# Stepwise mutation of a nanobody against a Planctomycetia anti-sigma factor antagonist

Target, an anti-sigma factor antagonist from Planctomycetia: MSSYQHFEVSESGDVSIVNFKSDRIMEADMIDELGGELIQLADTDTSKVLLDFSNIAFLSSAALSRLIVMHKHCLANTVSLKLSGMTSDIEKVFTVTRLNTLFDIHAEQAGALASF

Starting nanobody, numbered sequentially along the chain: EVQLVESGGGLVQPGGSLRLSCAASGFTIDSRAMAWFRQAPGKEREGVSGIVVRKGRIYYADSVKGRFTISSDNAKNTVYLQMNSLRPEDTAVYYCARRMKPGTDYLKPEKYEYWGKGTLVTVSS

Modelled complex:
């Protein structure tokens, strides 16, 4: 069984749900490792990935950049990527940077799962 | 409720051909990797061929490359294994399998959670 250092993966049907282990994604080594692990997940046989931000209190600009890399990688590898469960503070970061137009963001996990 | 039903096994002479089918229910065949495995008497179960339908990725064991072709039909929710130029060493029970968790190592039996009952292929003079 593959395990990831910076998140847990659970399954709902054929959707792989990423639950982050840390509430803050800001340190450079963590961001590099987490980003690599997200790419590793997208390179498996999964085709539907949901990133659950319900535990996330802070995202640095470097973390946002790695999410953009993940998005592009998912497109290249036929992976549908959705995000859910952001706090209002995190949603504002995506809105101000206009990343809300790039990512498919859902208020709640259940709504995201139903939309795949 | 996941079910995998293999069919198409039988007795065939060396050099002959068979086509195996794996009818799937309880999931769609493009949701996770699927694979064919085989087990000869007294041997461990070994990977034969794997497919990641949604990504168009196909894998073969070295011993079957060029002779076997894996394919799928999404409308019938079925995976196939076309076996050509059969040899006595291909004699085995052939199993269709499906993963529960995403991963790699598509020809490793320990990575698969769901299995059919198998279909016997005998290659003999």
């Amino acid at each position: 069984m593959s395990s990831y250092q910076h998140f847990e993966v659970s399954e709902s049907g054929d959707v792989s749900i990423v639950n982050f282990k840390s509430d803050r994604i800001m340190e450079a080594d963590m961001i590099d490792e987490l980003g690599g692990e997200l790419i590793q997940l997208a390179d498996t046989d999964t085709s539907k990935v949901l990133l659950d931000f319900s535990n996330i209190a802070f995202l640095s600009s470097a973390a946002l950049s790695r999410l953009i890399v993940m998005h592009k990688h998912c497109l290249a590898n036929t992976v549908s990527l959705k995000l859910s469960g952001m706090t209002s503070d995190i949603e504002k970061v995506f809105t101000v940077t206009r990343l809300n137009t790039l990512f498919d963001i859902h208020a709640e996990q259940a709504g995201a799962l139903a939309s795949f | 409720e996941v079910q995998l039903v293999e069919s198409g096994g039988g007795l065939v002479q060396p050099g002959g051909s068979l086509r195996l089918s794996c009818a799937a229910s309880g999931f769609t065949i493009d949701s996770r990797a699927m694979a064919w495995f085989r087990q000869a008497p007294g041997k461990e179960r070994e990977g034969v061929s794997g497919i990641v339908v949604r990504k168009g990725r196909i894998y073969y064991a070295d011993s079957v490359k060029g002779r076997f072709t894996i394919s799928s039909d999404n409308a019938k929710n079925t995976v196939y294994l076309q076996m050509n130029s059969l040899r006595p060493e291909d004699t085995a029970v052939y199993y269709c399998a499906r993963r529960m968790k995403p991963g790699t190592d598509y020809l490793k039996p320990e990575k698969y959670e769901y299995w059919g009952k198998g279909t016997l292929v005998t290659v003999s003079s």

All structures and binding outcomes described here are computational predictions, not measurements.

## Step 1: serine 31 to arginine, glycine 103 to tyrosine, tyrosine 106 to serine

Relative to the starting nanobody, these mutations are computed to be strongly unfavorable, and no reliable binding pose emerges. Originally, Ser31 in CDR1 rests against target Asp14, while Gly103 and Tyr106 in CDR3 both hydrogen-bond to target Asp45. Crowding at 103 or loss of the Tyr106 hydroxyl could disturb that grip, but the effects cannot be separated. The starting design remains the current lead.

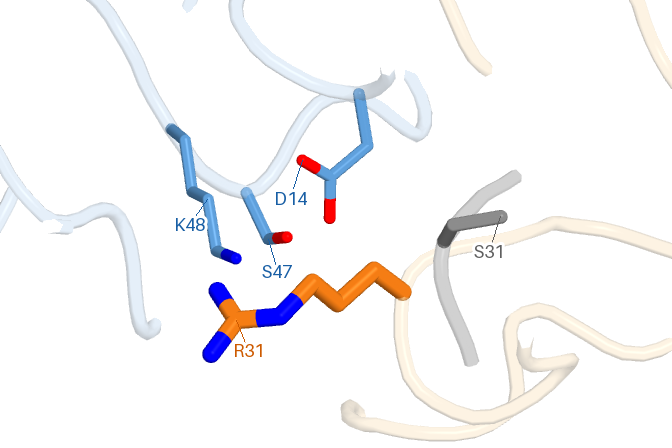
Serine 31 to arginine, overlaid on the earlier pose near target Asp14, Ser47 and Lys48, with the old side chain gray, the new one orange and target residues blue. Throughout, dashed lines are the polar contacts of just the one model drawn; the text goes by what most predictions agree on, which may be fewer bonds.

## Step 2: arginine 32 to glutamate, arginine 54 to glycine, tyrosine 106 to phenylalanine

This combination is also computed to be highly unfavorable, leaving the pose uncertain. In the current lead, Arg32 forms a salt bridge with target Glu11 and contacts target Asp14, so a glutamate would plausibly be repelled. Glycine at 54 in CDR2 gives up a hydrogen bond to target Ser47, and phenylalanine lacks the hydroxyl with which Tyr106 reaches the target Asp45 backbone.

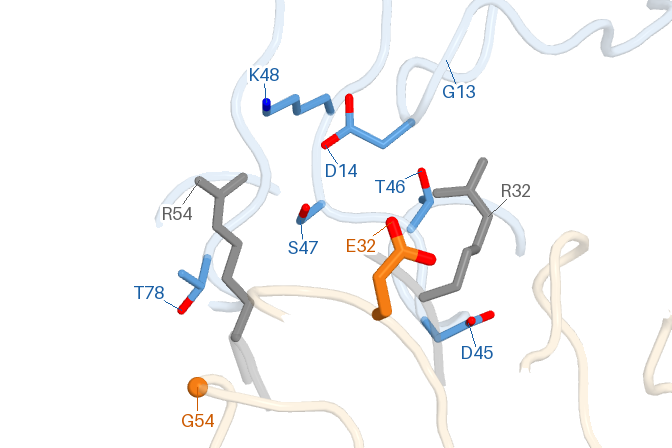
Arginine 32 to glutamate and arginine 54 to glycine, overlaid on the earlier pose near target Asp14, Asp45 and Ser47.

## Step 3: proline 102 to tyrosine

On its own, this CDR3 mutation is computed to be strongly unfavorable. Pro102 lies against target Glu11 and Thr46, whereas the tyrosine variant cannot be docked with confidence. In this sequence context, the loop may need proline's rigidity or be unable to accommodate the larger ring.

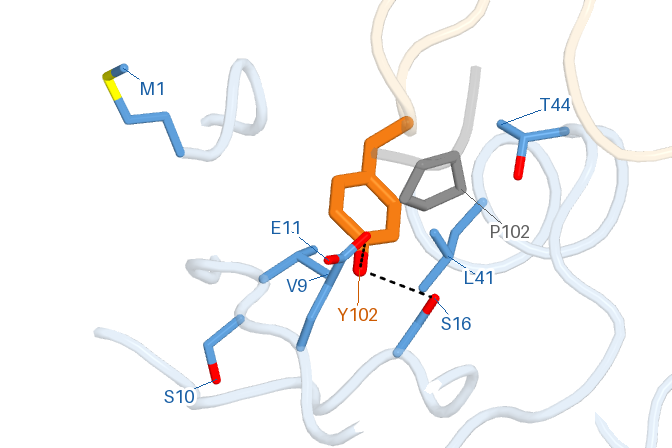
Proline 102 to tyrosine, with target Val9, Glu11, Ser16, Leu41 and Thr44.

## Step 4: methionine 34 to isoleucine, arginine 57 to lysine, proline 102 to tyrosine, lysine 111 to serine

Together, the four mutations are computed to be favorable, and the variant becomes the current lead. The pose shifts. Tyr102 now packs against target Val9, Glu11, Ser16, Leu41 and Thr44 and hydrogen-bonds to Glu11 and Ser16, a partly nonpolar, partly polar site suited to a ring bearing a hydroxyl. Lys57 gains a hydrogen bond to target Asn77, while neither Ile34 nor Ser111 makes a stable contact.

Elsewhere, Arg32 gives up its salt bridge and settles against target Asp45, Ser31 leaves target Asp14, and Arg54 gains bonds to the target backbone at Thr46 and Asn77. Since the same tyrosine is detrimental alone, it evidently depends on at least one companion mutation, though which is unresolved.

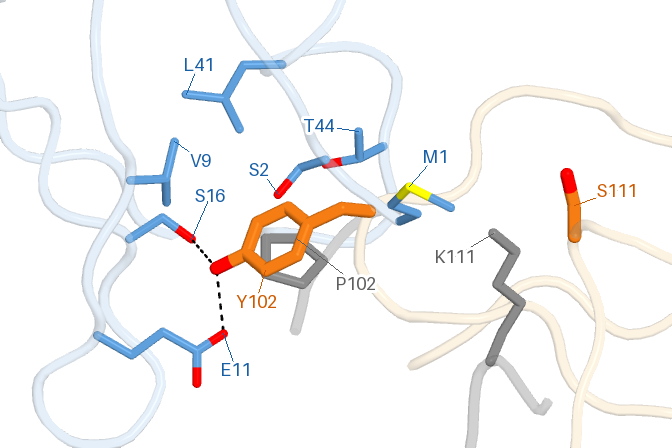
Proline 102 to tyrosine and lysine 111 to serine, with target Met1, Val9, Glu11, Ser16, Leu41 and Thr44.

## Step 5: alanine 33 to valine, arginine 54 to lysine, tyrosine 102 to aspartate

Against the current lead, the result is computed to be very unfavorable, with no dependable pose. Aspartate removes the ring at 102 and would place a negative charge beside target Glu11. Lysine has fewer hydrogen-bond donors than Arg54, which engages the target backbone at Thr46, Asn77 and Thr78. Valine adds bulk where the Ala33 backbone bonds to target Asp45.

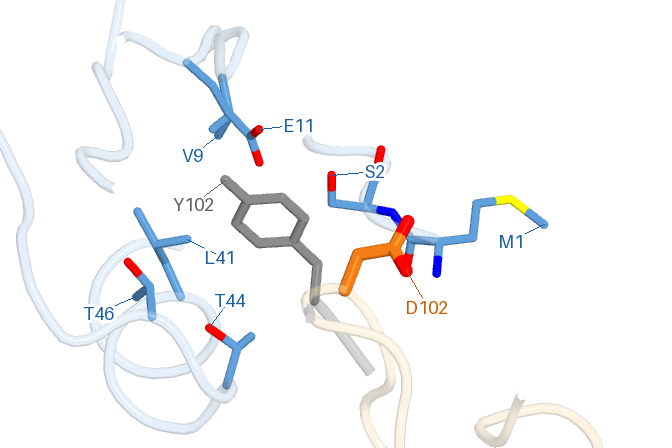
Tyrosine 102 to aspartate, overlaid on the earlier pose near target Val9, Glu11, Leu41 and Thr44.

## Step 6: aspartate 30 to serine, methionine 100 to serine, threonine 104 to isoleucine

These mutations are computed to be about neutral and are not carried forward. Position 30 has no lasting contact, and position 100 only grazes target Asp45, before and after. Ile104 packs against target Gln40, which threonine merely brushes, but Arg54 loses its bond to the target Asn77 backbone. The small gain and loss may cancel.

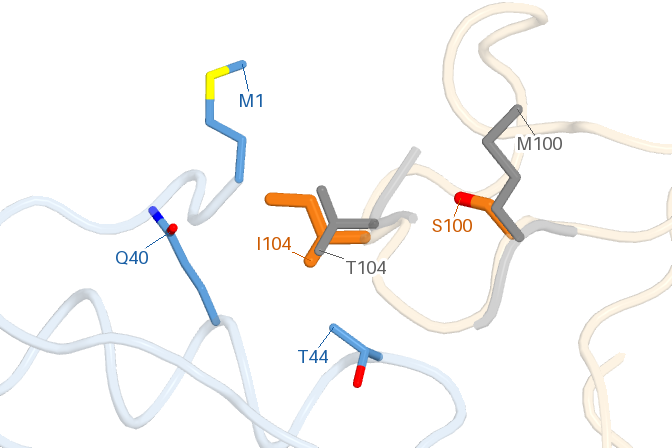
Threonine 104 to isoleucine and methionine 100 to serine, with target Met1, Gln40 and Thr44.

## Step 7: lysine 101 to tyrosine, tyrosine 102 to isoleucine, threonine 104 to methionine

The computed effect is strongly unfavorable, and no pose can be trusted. In the current lead, Lys101 supplies the salt bridge to target Glu11 and a hydrogen bond to the target Asp14 backbone. Tyrosine cannot replace that charge, nor can isoleucine reproduce the hydrogen bonds of Tyr102. These losses probably matter more than the change at the lightly engaged Thr104.

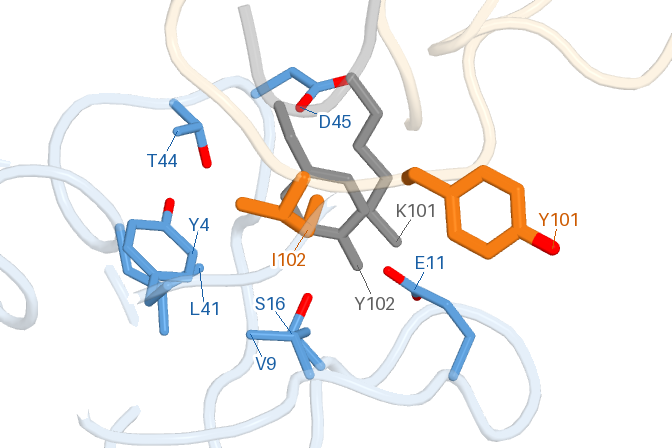
Tyrosine 102 to isoleucine and lysine 101 to tyrosine, with target Val9, Glu11, Ser16 and Asp45.

## Step 8: valine 52 to serine

This CDR2 mutation is computed to be favorable and is kept in the current lead. Val52 only skims target Asp45, and serine makes no stable contact at all. However, Arg54 gains a hydrogen bond to the target backbone at Asp45, and Arg99 gains one at Asp43. The benefit therefore appears indirect: a smaller, polar residue may let its neighbors settle closer to this acidic stretch.

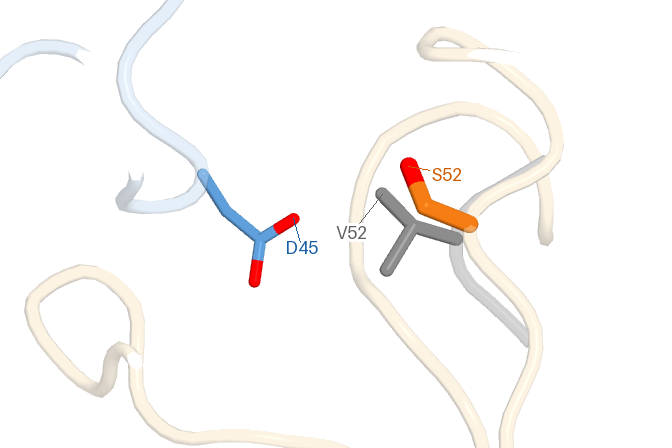
Valine 52 to serine, with target Asp45.

## Step 9: glycine 103 to serine, threonine 104 to isoleucine, aspartate 105 to glycine

The three CDR3 mutations are computed to be favorable, giving a new current lead. Ile104 keeps threonine's packing against target Asp43 and Thr44 and extends it to Gln40, at the end of a helix. Ser103 touches the target as lightly as glycine does, and position 105 has no steady contact, although removing its negative charge may help near an acidic surface. Isoleucine cannot take sole credit, particularly as it also appears in the neutral step 6.

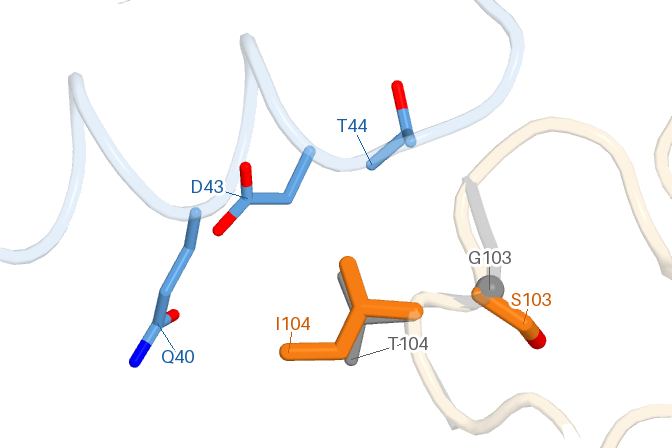
Threonine 104 to isoleucine and glycine 103 to serine, with target Gln40, Asp43 and Thr44.

## Step 10: arginine 54 to proline, tyrosine 102 to phenylalanine, serine 103 to glycine, isoleucine 104 to leucine

This set is computed to be strongly unfavorable. Proline forfeits the Arg54 hydrogen bonds to the target backbone at Asp45, Thr46, Asn77 and Thr78. Phe102 preserves much of the ring packing but loses the bonds to target Glu11 and Ser16, and Lys55 releases the target Asp43 backbone. Leu104 packs much as isoleucine does and Gly103 remains marginal, so the lost hydrogen bonds are the likelier cause.

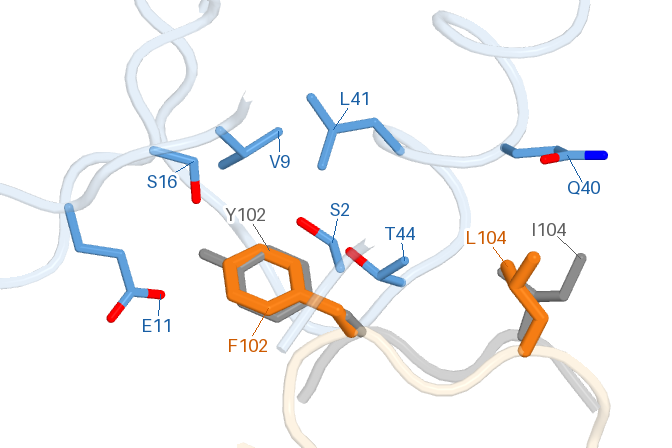
Tyrosine 102 to phenylalanine and isoleucine 104 to leucine, with target Val9, Glu11, Ser16, Gln40 and Thr44.

## Step 11: alanine 33 to glycine, lysine 57 to arginine, isoleucine 104 to glycine, glycine 105 to aspartate

The outcome is computed to be highly unfavorable, without a well-defined pose. Glycine at 104 removes the side chain that covers target Gln40, Asp43 and Thr44, and glycine at 33 may loosen the backbone that bonds to target Asp45. The other two mutations restore starting residues at positions with little or no contact in the current lead.

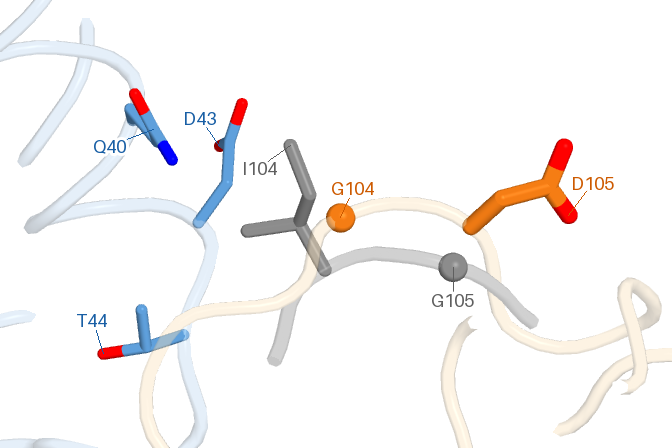
Isoleucine 104 to glycine and glycine 105 to aspartate, with target Gln40, Asp43 and Thr44.

## Step 12: alanine 33 to proline

Proline here is computed to be strongly unfavorable, and the complex is no longer confidently modelled. Ala33 hydrogen-bonds to target Asp45 through its backbone. Proline has no amide hydrogen to donate, so it probably abolishes that bond and may also distort CDR1.

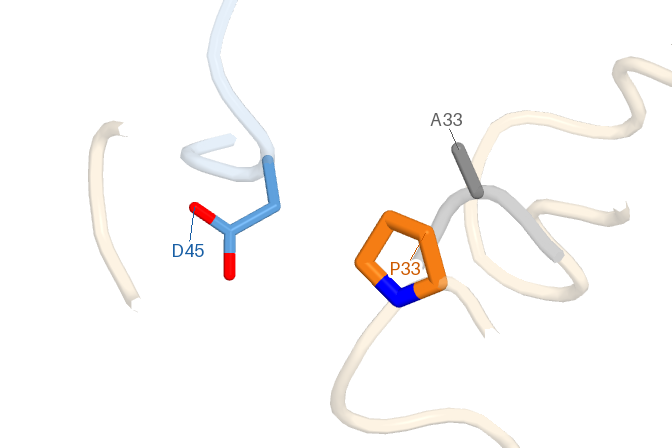
Alanine 33 to proline, with target Asp45.

## Step 13: serine 31 to valine, arginine 99 to lysine, lysine 101 to methionine

Combined, these mutations are computed to be very unfavorable and yield no credible pose. Two salt bridges are at stake: Arg99 with target Asp45, and Lys101 with target Glu11. Methionine approximates lysine's length without its charge, while lysine keeps arginine's charge with a different geometry. Ser31 has only a glancing contact with target Asp45.

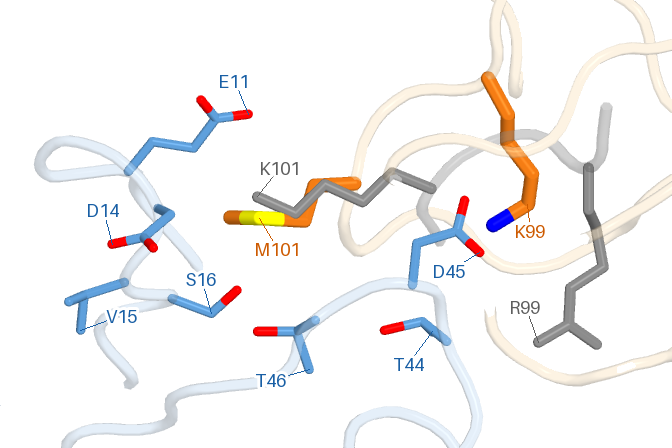
Lysine 101 to methionine and arginine 99 to lysine, with target Glu11, Asp45 and Thr46.

## Step 14: alanine 33 to phenylalanine

The mutation is computed to be unfavorable, though less severely than proline. Phe33 retains the backbone hydrogen bond to target Asp45, and its ring adds no target contact. The contacts do not explain the decline; the extra bulk may strain the surrounding loops.

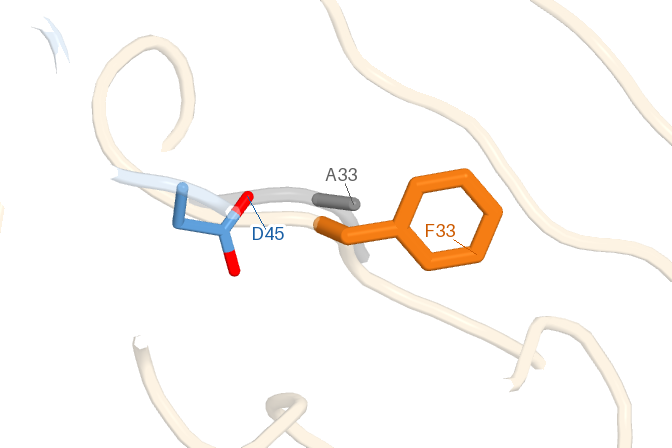
Alanine 33 to phenylalanine, with target Asp45.

## Step 15: arginine 99 to lysine

Even alone, this conservative mutation is computed to be strongly unfavorable. Arg99 both pairs with target Asp45 and hydrogen-bonds to the target Asp43 backbone, whereas lysine only brushes target Thr44 and Asp45. Arg32 also leaves target Asp45, and Arg54 trades its bonds to the target backbone at Asp45 and Thr46 for interactions with target Asp14 and Ser47. A new bond from Lys55 to target Thr46 does not compensate. Charge alone seems insufficient: the broad guanidinium group can hold two partners at once.

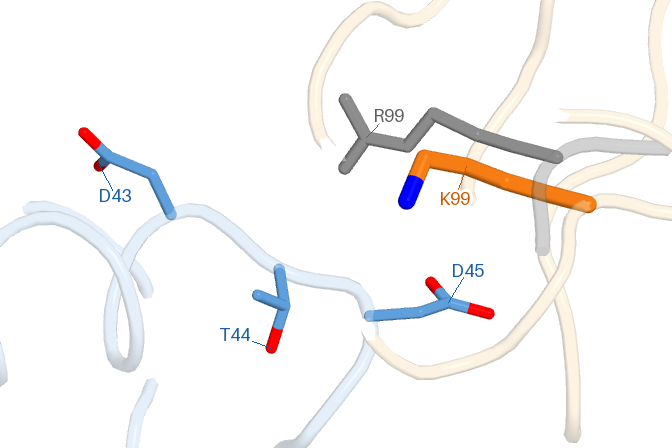
Arginine 99 to lysine, with target Asp43, Thr44 and Asp45.

## Step 16: alanine 33 to asparagine, lysine 55 to valine, lysine 57 to glycine, tyrosine 102 to arginine

This variant is computed to be highly unfavorable, its pose unresolved. Valine cannot replace the hydrogen bonds from Lys55 to the target backbone at Ala42, Asp43 and Thr44. Arginine might pair with target Glu11, but probably fits target Val9 and Leu41 less well than Tyr102. Asparagine enlarges the sensitive position 33, while Lys57 has only a faint contact with target Asn77 to lose.

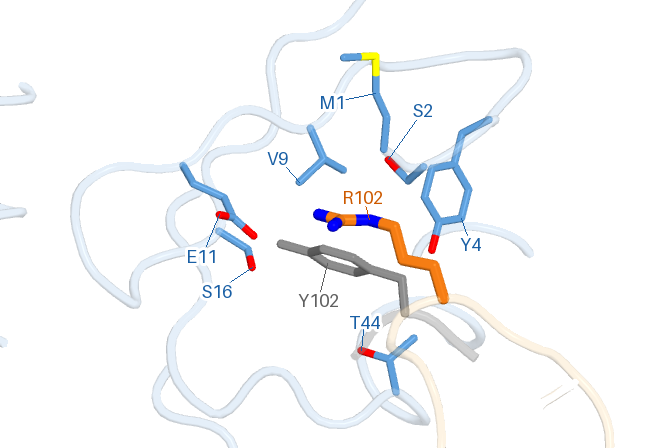
Tyrosine 102 to arginine, overlaid on the earlier pose near target Val9, Glu11, Ser16 and Thr44.

## Step 17: serine 31 to phenylalanine, tyrosine 102 to lysine, serine 103 to asparagine, isoleucine 104 to valine

The set is computed to be strongly unfavorable, again with no reliable pose. Lysine removes the ring and hydroxyl of Tyr102, a plausible but unisolated cause. Valine shortens the side chain lying on target Gln40, Asp43 and Thr44, and positions 31 and 103 gain bulk close to target Asp45.

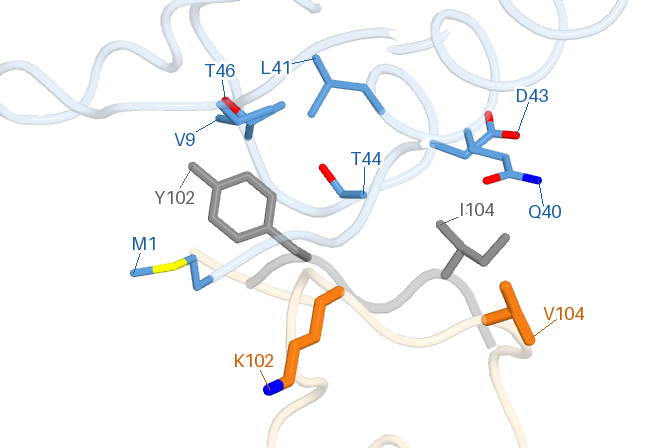
Tyrosine 102 to lysine and isoleucine 104 to valine, with target Val9, Gln40, Leu41, Asp43 and Thr44.

## The final design and what the target favors

The best design is the lead from step 9, carrying Ile34, Ser52, Lys57, Tyr102, Ser103, Ile104, Gly105 and Ser111. It is computed to be far more favorable than the start, with a confidently predicted interface.

Final nanobody: EVQLVESGGGLVQPGGSLRLSCAASGFTIDSRAIAWFRQAPGKEREGVSGISVRKGKIYYADSVKGRFTISSDNAKNTVYLQMNSLRPEDTAVYYCARRMKYSIGYLKPESYEYWGKGTLVTVSS

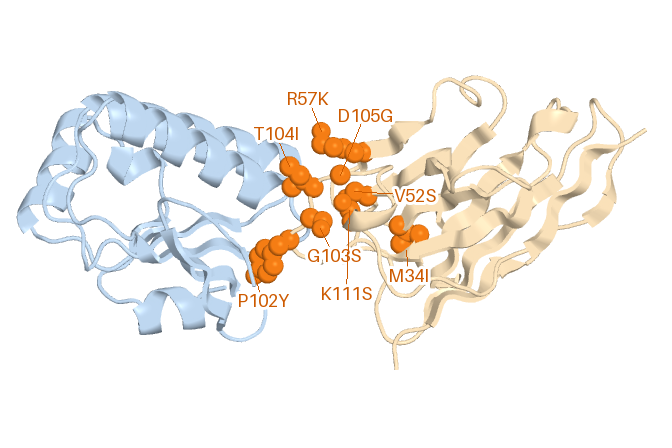
The whole final complex, with the target pale blue, the nanobody pale orange and side chains that differ from the start as orange spheres.

The predictions favor a binder that surrounds the target's acidic stretch from Asp43 to Thr46 with positive charges and hydrogen-bond donors. Target Asp45 is central, engaging the nanobody's Arg32, Ala33, Arg54, Arg99 and Lys101. The clearest preferences, each tested singly, are arginine over lysine at 99, alanine over proline or phenylalanine at 33, and serine over valine at 52.

Contacts and combined mutations further support long, basic side chains at 54 and 55 for the exposed target backbone, and lysine at 101 for target Glu11. At 102, tyrosine offers a ring for target Val9 and Leu41 and a hydroxyl for Glu11 and Ser16, but is favored only in the context established in step 4. An aliphatic side chain at 104 suits the surface at target Gln40.

The predictions argue against adding negative charge near the target's carboxylates, removing these hydrogen-bond donors, or assuming that a mutation behaves alike in every sequence context.